Biochemist: The target is an Hpt domain-containing protein from a Chloroflexota bacterium: MPLDHSALEKYREFMGEDADAFIADLVQTFLTSAPKALEEMKTLLASEKRAEFVRAAHTLKSNSATVGANELRQLCEMMERQGNTVDAAALGTLLAQAVQEYQQAQNDLKALLGK

The starting nanobody, numbered sequentially along its chain, is: DVQLVESGGGLVQAGGSLRVSCAASGRTSDIGGMGWFRQAPGKEREFVAAINLLSGSTYYADSVKGRFTISRDSAKNTVYLQMNSLKPEDTAVYYCAASRSWADLIYSRNPTYFYWGQGTQVTVSS

In silico complex, binder last:
């Protein structure tokens, strides 16, 4: 699924002439932090640290919504809601899907910055 | 799980300068941004300035651009607001805020998701 461009376009109305710089800062912040969060979630799942896994999923959900990465946001919401109740294999499948959706979001966000 | 403590408020004459500080403690590693809001009597709380704790980028409300500077001492988890050329309309309670989402500090104003300090009074006399 492509990015929800309306999430970032709201900032053009809000920021005026600073909008391009602000959007670039949001996108670069996401591109730097999200892969680290996904790797941390892999480690937390492997260590059975479910409360910390759920908190990391919540944070990534919020940051995905900010940049309009709605498929990743939805997967993070599922992991947040299910992280204390489903087995490790099921969470591992959701996390693998989230990594794939991040890669798509990364490509879309890099293309957006190239304009 | 994050506590914010402001300091440095006070009374100052118009044209003067004042520096307020915000010290963060607790679980600060997942904070994406910190900033300042202010609230004058009878008005809504308004954005003043913010700093992205990942990139170091800063953003200011139009009313304070060129007069106020936000900065950070990351070794102490402290954020500063240097306020120069102060005007009576700058009189307000200044609140430190922190958010997991950088954009939320300046766009959506979802205060139930921010960490807030108790505020420090800044009074600018004419």
């Amino acid at each position: 699924m492509p990015l929800d461009h309306s999430a970032l376009e709201k900032y053009r109305e809000f920021m005026g002439e600073d909008a391009d710089a602000f959007i670039a800062d949001l996108v670069q912040t996401f591109l730097t932090s999200a892969p680290k969060a996904l790797e941390e979630m892999k480690t937390l799942l492997a260590s059975e640290k479910r409360a910390e896994f759920v908190r990391a999923a919540h944070t990534l959900k919020s940051n995905s919504a900010t940049v309009g990465a709605n498929e990743l946001r939805q997967l993070c919401e599922m992991m947040e809601r299910q992280g204390n109740t489903v087995d490790a294999a099921a969470l591992g499948t959701l996390l693998a899907q989230a990594v794939q959706e991040y890669q798509q979001a990364q490509n879309d966000l890099k293309a957006l910055l190239g304009k | 799980d994050v506590q914010l403590v402001e300091s440095g408020g006070g009374l100052v004459q118009a044209g003067g300068s004042l520096r307020v500080s915000c010290a963060a403690s607790g679980r600060t590693s997942d904070i994406g941004g910190m900033g300042w809001f202010r609230q004058a009597p009878g008005k809504e709380r308004e954005f003043v300035a913010a700093i992205n704790l990942l990139s170091g980028s800063t953003y200011y409300a139009d009313s304070v651009k060129g007069r106020f500077t936000i900065s950070r001492d990351s070794a102490k988890n402290t954020v500063y607001l240097q306020m120069n050329s102060l005007k009576p309309e700058d009189t307000a309670v200044y609140y430190c805020a922190a958010s997991r989402s950088w954009a939320d500090l300046i766009y959506s104003r979802n205060p139930t998701y921010f960490y807030w300090g108790q505020g420090t009074q800044v009074t600018v006399s004419s």

Structural biologist: Nothing here is measured; the structures and all changes in binding are computed predictions.

Biochemist: The first trial swaps Y to F at position 107, in the binder's CDR3. What happens?

Structural biologist: The modelled interaction gets much stronger, making this the incumbent, the design that further swaps build on. Y107 lies against target Y11 and F14, whereas F107 meets Y11 and F22. Shedding the hydroxyl plausibly suits that aromatic patch. Elsewhere, binder R27 and R100 gain salt bridges to target E52 and E40, respectively.

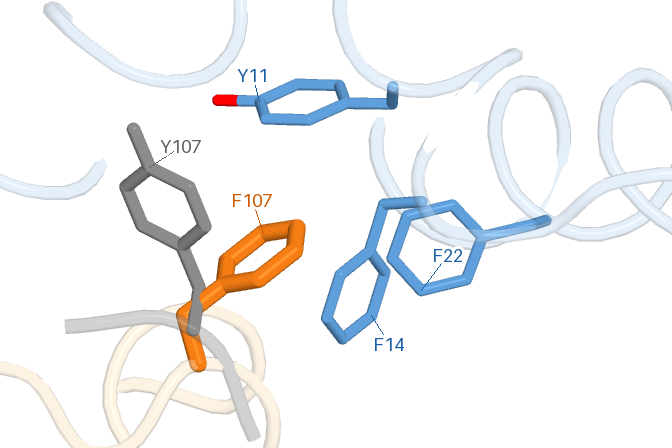
Y to F at position 107, with the old binder overlaid on the new pose, the old side chain gray, the new one orange and target Y11, F14 and F22 blue. In every panel, a dashed line is a polar contact in that particular model; the description keeps to bonds found in a majority of the models.

Biochemist: What about D to L at position 104 with I to K at position 106, both in CDR3?

Structural biologist: Predicted binding is much weaker, so the incumbent stays. Binder D104 hydrogen-bonds to target S62 and I106 rests on target F22; neither replacement holds a steady contact, and the pose shifts. Each swap seems mismatched, one removing a polar partner and the other bringing charge to a hydrophobic spot.

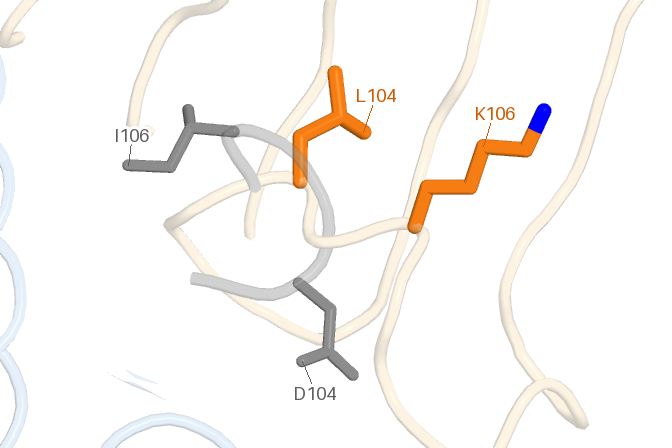
D to L at position 104 and I to K at position 106, with the old binder overlaid on the new pose.

Biochemist: And Y to K at position 59 in CDR2, plus W to M at position 102 in CDR3?

Structural biologist: That pair greatly weakens the modelled interaction and is dropped. In the incumbent, Y59 touches target M15 and F22, while W102 hydrogen-bonds to target D25 and leans on T29. Losing both rings may remove important support, but the variant's placement is too uncertain to assign new contacts.

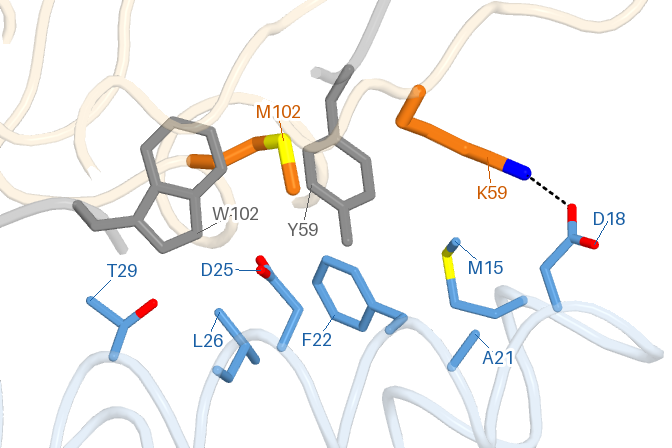
Y to K at position 59 and W to M at position 102, with target residues including M15, F22, D25 and T29.

Biochemist: How do A to I at position 103 and Y to W at position 113 fare in CDR3?

Structural biologist: The interaction comes out much weaker in the model. Binder 103 extends its reach from target T66 to F22 and L26 as well, and 113 adds target R55 to H58. However, hydrogen bonds from binder W102 to target D25 and binder D104 to target S62 disappear. The added bulk may be displacing useful neighbours.

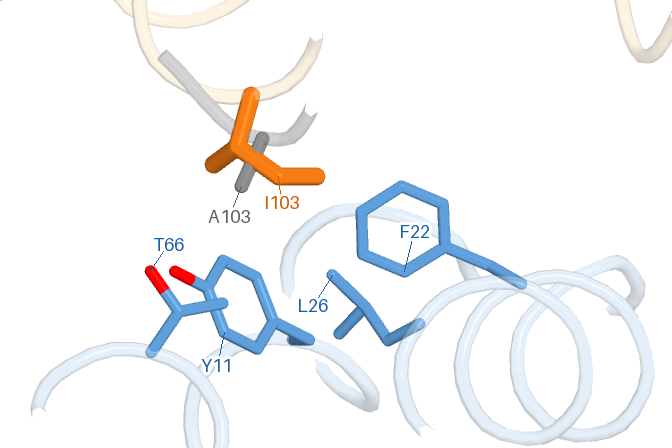
A to I at position 103, with target Y11, F22, L26 and T66.

Biochemist: Suppose S to R at position 57, in CDR2, comes with F to Y at position 107?

Structural biologist: Computed binding weakens sharply. Binder S57 hydrogen-bonds to target D25, while arginine merely lies against it, despite their opposite charges. The restored Y107 touches target Y11, F14 and F22. The first trial suggests that tyrosine is a liability, and the lost hydrogen bond may add to the cost.

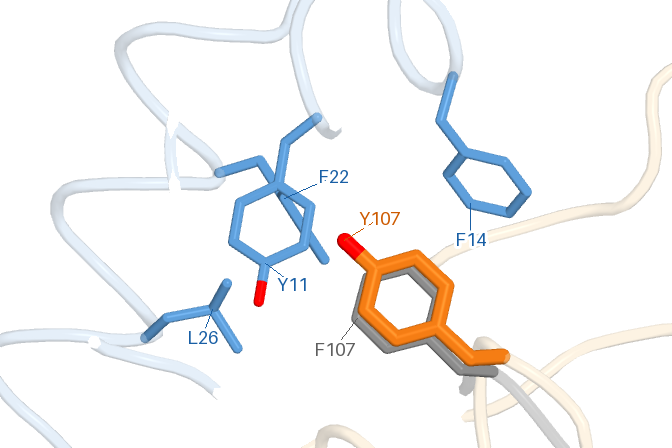
F to Y at position 107, with target Y11, F14, F22 and L26.

Biochemist: What of S to W at position 57 with Y to M at position 113?

Structural biologist: Again the modelled interaction is far weaker. Binder W57 covers target A21, F22 and D25 but gives up serine's hydrogen bond to D25. Binder M113 keeps tyrosine's contact with target H58. A small hydrogen-bond donor may fit position 57 better, though neither trial changes it alone.

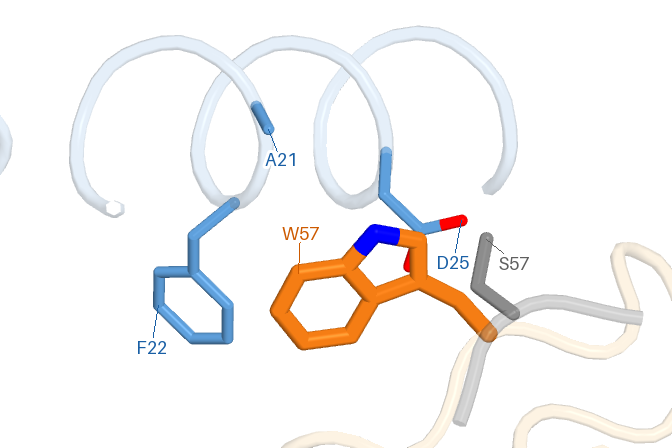
S to W at position 57, with target A21, F22 and D25.

Biochemist: What follows from L to N at position 54 in CDR2 and R to F at position 100 in CDR3?

Structural biologist: A much weaker predicted interaction. Binder L54 grazes target T29 and T32, and asparagine grazes only T29. Binder F100 escapes arginine's like-charge encounter with target R55, but forfeits the E40 salt bridge and only brushes target T59 and N63. Binder R27 loses its bridge too, so little seems to replace the charge pairing.

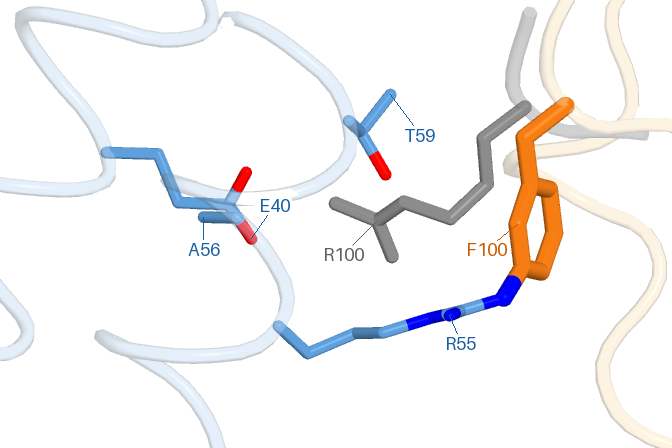
R to F at position 100, with target E40, R55, A56 and T59.

Biochemist: And Y to L at position 115, alone in CDR3?

Structural biologist: The modelled interaction gets weaker. Binder Y115 hydrogen-bonds to target R55, which leucine's side chain cannot do, and L115 finds no lasting partner. The pose moves and the bridges to target E40 and E52 go, suggesting that the tyrosine helps orient this incumbent.

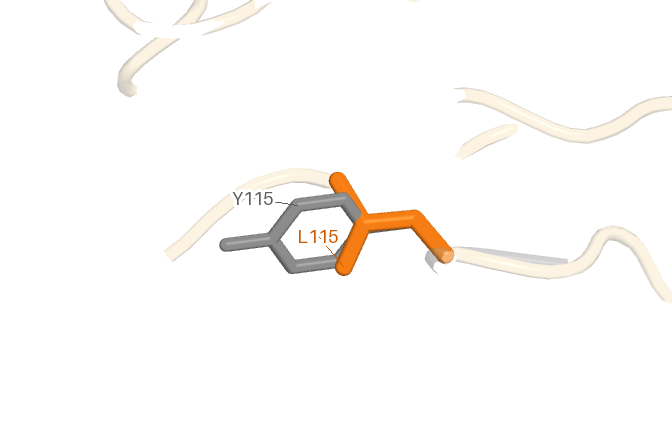
Y to L at position 115, with the old binder overlaid on the new pose.

Biochemist: How about R to L at position 100 with I to R at position 106?

Structural biologist: Binding is predicted to be far weaker. In a shifted pose, binder 100 exchanges its bridge to target E40 for contact with H58. Binder R106 only skims target F14 and M15, whereas isoleucine sits on F22. As with lysine earlier, charge at 106 probably suits this nonpolar surface poorly.

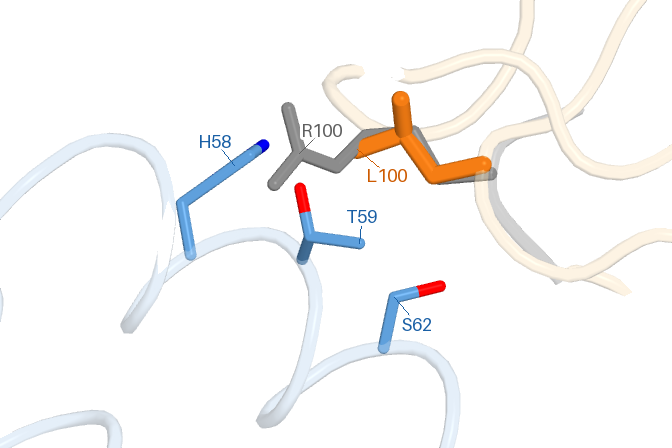
R to L at position 100, with target H58, T59 and S62 and the old binder overlaid on the new pose.

Biochemist: What do L to I at position 54 and W to Y at position 102 do?

Structural biologist: They strengthen the modelled interaction, and both enter the incumbent. Binder I54 settles against target T29 and T32, which leucine hardly reaches. Binder Y102 rests on target L26, replacing tryptophan's D25 hydrogen bond and T29 contact. A closer fit may outweigh the lost bond, but either swap could be responsible.

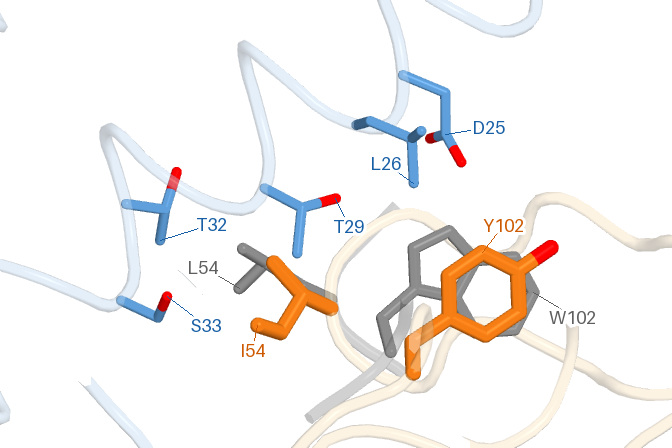
L to I at position 54 and W to Y at position 102, with target D25, L26, T29, T32 and S33.

Biochemist: And D to L at position 104 with Y to R at position 113?

Structural biologist: Against the new incumbent, predicted binding is weaker. Binder 104 loses its hydrogen bond to target S62, 113 leaves target H58, and the pose shifts. Neither new side chain finds a stable partner, which probably accounts for the decline.

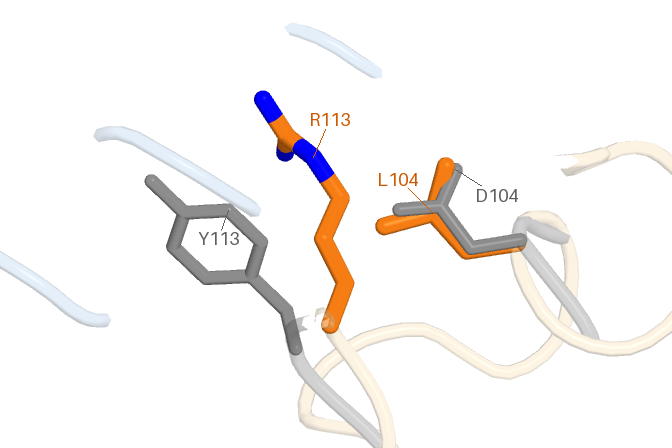
D to L at position 104 and Y to R at position 113, with the old binder overlaid on the new pose.

Biochemist: What about I to V at position 106 by itself?

Structural biologist: The computed interaction weakens, so isoleucine stays. Both side chains touch target F22. Valine is one carbon smaller, but the contacts do not explain the difference.

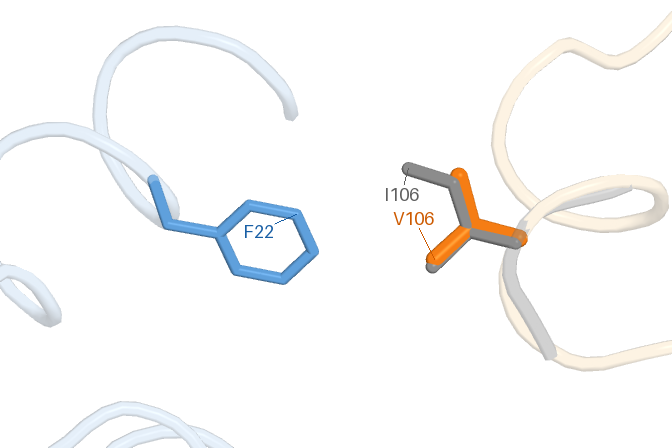
I to V at position 106, with target F22.

Biochemist: How does CDR3 take S to A at position 101 with Y to E at position 113?

Structural biologist: The modelled interaction grows stronger, and this becomes the incumbent. Binder 101 trades a hydrogen bond to target N63 for packing against S62. Binder E113 hydrogen-bonds to target H58, where tyrosine simply rests; a carboxylate is a plausible partner for histidine. The pose also shifts, bringing binder R100 onto target H58 and into a hydrogen bond with T59. The two swaps' contributions cannot be separated.

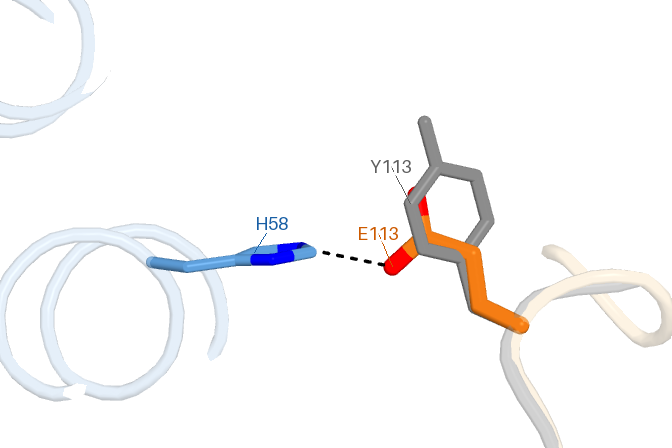
Y to E at position 113, with target H58 and the old binder overlaid on the new pose.

Biochemist: Then S to V at position 55, in CDR2, with R to K at position 100?

Structural biologist: Expected binding falls steeply. Binder V55 touches target Q28 in place of serine's hydrogen bond to D25. Binder K100 still lies along target H58 and T59 but lacks arginine's hydrogen bond to T59, and binder R109 loses its bond to target Y11. Those polar links may matter more than retaining the charge.

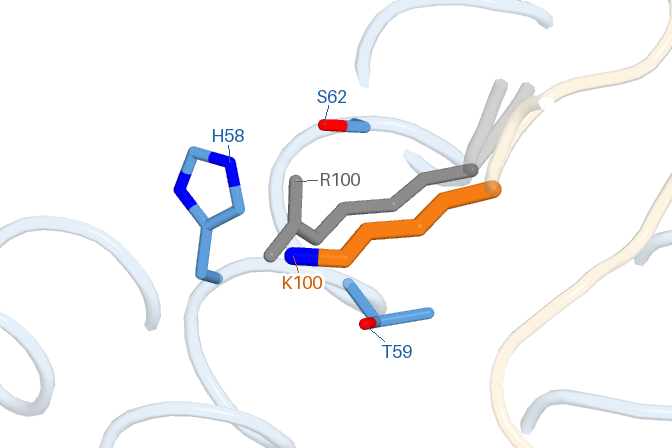
R to K at position 100, with target H58, T59 and S62.

Biochemist: What comes of A to K at position 101 and E to A at position 113?

Structural biologist: A far weaker modelled interaction. Binder K101 keeps alanine's contact with target S62 and adds hydrogen bonds to S62 and T66, but A113 lets go of target H58. Binder R100 also leaves H58, and Y102 leaves target L26. The new bonds apparently cannot make up for those losses.

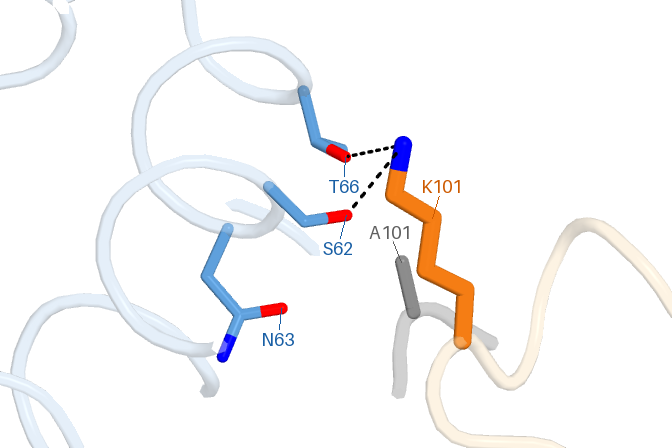
A to K at position 101, with target S62, N63 and T66.

Biochemist: And R to H at position 27, in CDR1, with S to V at position 55?

Structural biologist: The prediction is weaker binding. Binder R27 presses against target R55 despite their like charges, while histidine makes only glancing contact. Binder V55 again exchanges the hydrogen bond to target D25 for contact with Q28. Any relief of repulsion seems insufficient to offset what is lost.

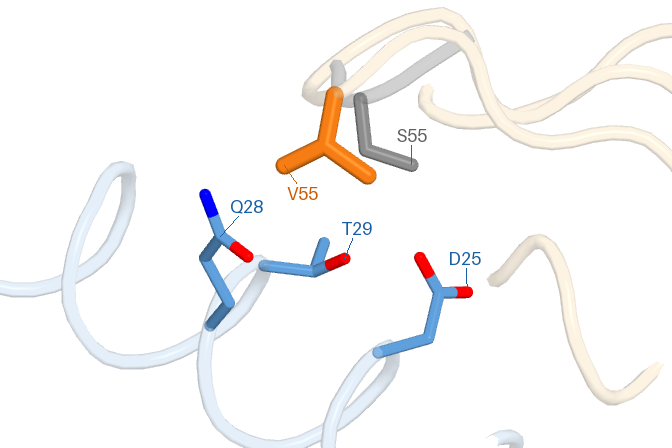
S to V at position 55, with target D25, Q28 and T29.

Biochemist: What about I to V at position 106 with F to M at position 107?

Structural biologist: The modelled interaction gets stronger, and both swaps are kept. Binder 106 stays on target F22. Binder F107 touches target Y11, F14, M15 and F22, whereas the flexible M107 lies along K10, Y11 and F14. Binder framework residue K65 also gains a salt bridge to target D18. Valine's earlier setback points toward methionine as the helpful change, though that comparison involves a different incumbent.

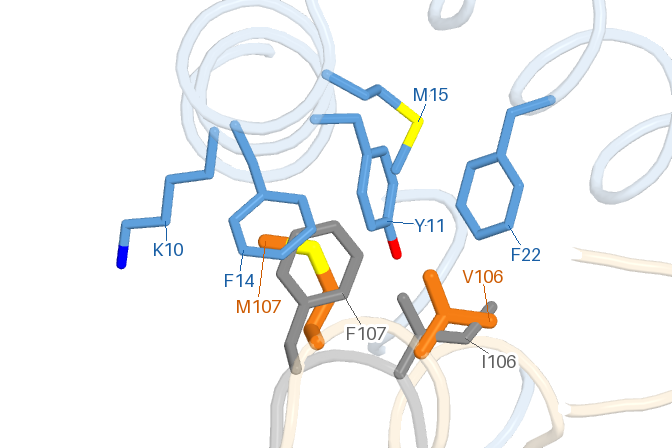
I to V at position 106 and F to M at position 107, with target K10, Y11, F14, M15 and F22.

Biochemist: Which design comes out best overall?

Structural biologist: This incumbent, which differs from the start by I54, A101, Y102, V106, M107 and E113. Its interface is confidently modelled and its predicted binding is much stronger than the starting design's: DVQLVESGGGLVQAGGSLRVSCAASGRTSDIGGMGWFRQAPGKEREFVAAINLISGSTYYADSVKGRFTISRDSAKNTVYLQMNSLKPEDTAVYYCAASRAYADLVMSRNPTEFYWGQGTQVTVSS

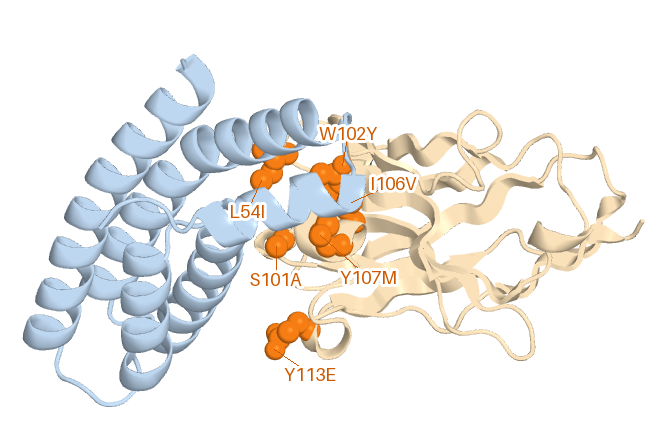
The final complex, with the target pale blue, the binder pale orange and side chains that differ from the start as orange spheres.

Biochemist: So what does this target want from a binder?

Structural biologist: The predictions favor uncharged, largely hydrophobic CDR3 side chains over target Y11, F14, F22 and L26, supplied here by binder Y102, A103, V106 and M107. Beside that patch, binder Y59 covers target M15, and K65 pairs with target D18.

They also favor specific polar partners. Binder N52, S55 and S57 offer small hydrogen-bond donors to target D25, with I54 resting on target T29. Binder R100 and E113 engage the target's H58 and T59 region, and R109 bonds to target Y11.

They disfavor positive charge at binder 106, tyrosine at 107, leucine at 104 or 115, bulky residues at 57, 101 or 103, and replacing S55 or R100. Most of those warnings come from paired swaps, so individual blame is uncertain. Extra contact alone is not enough: predicted binding often weakens when a larger side chain arrives at the expense of existing hydrogen bonds and packing.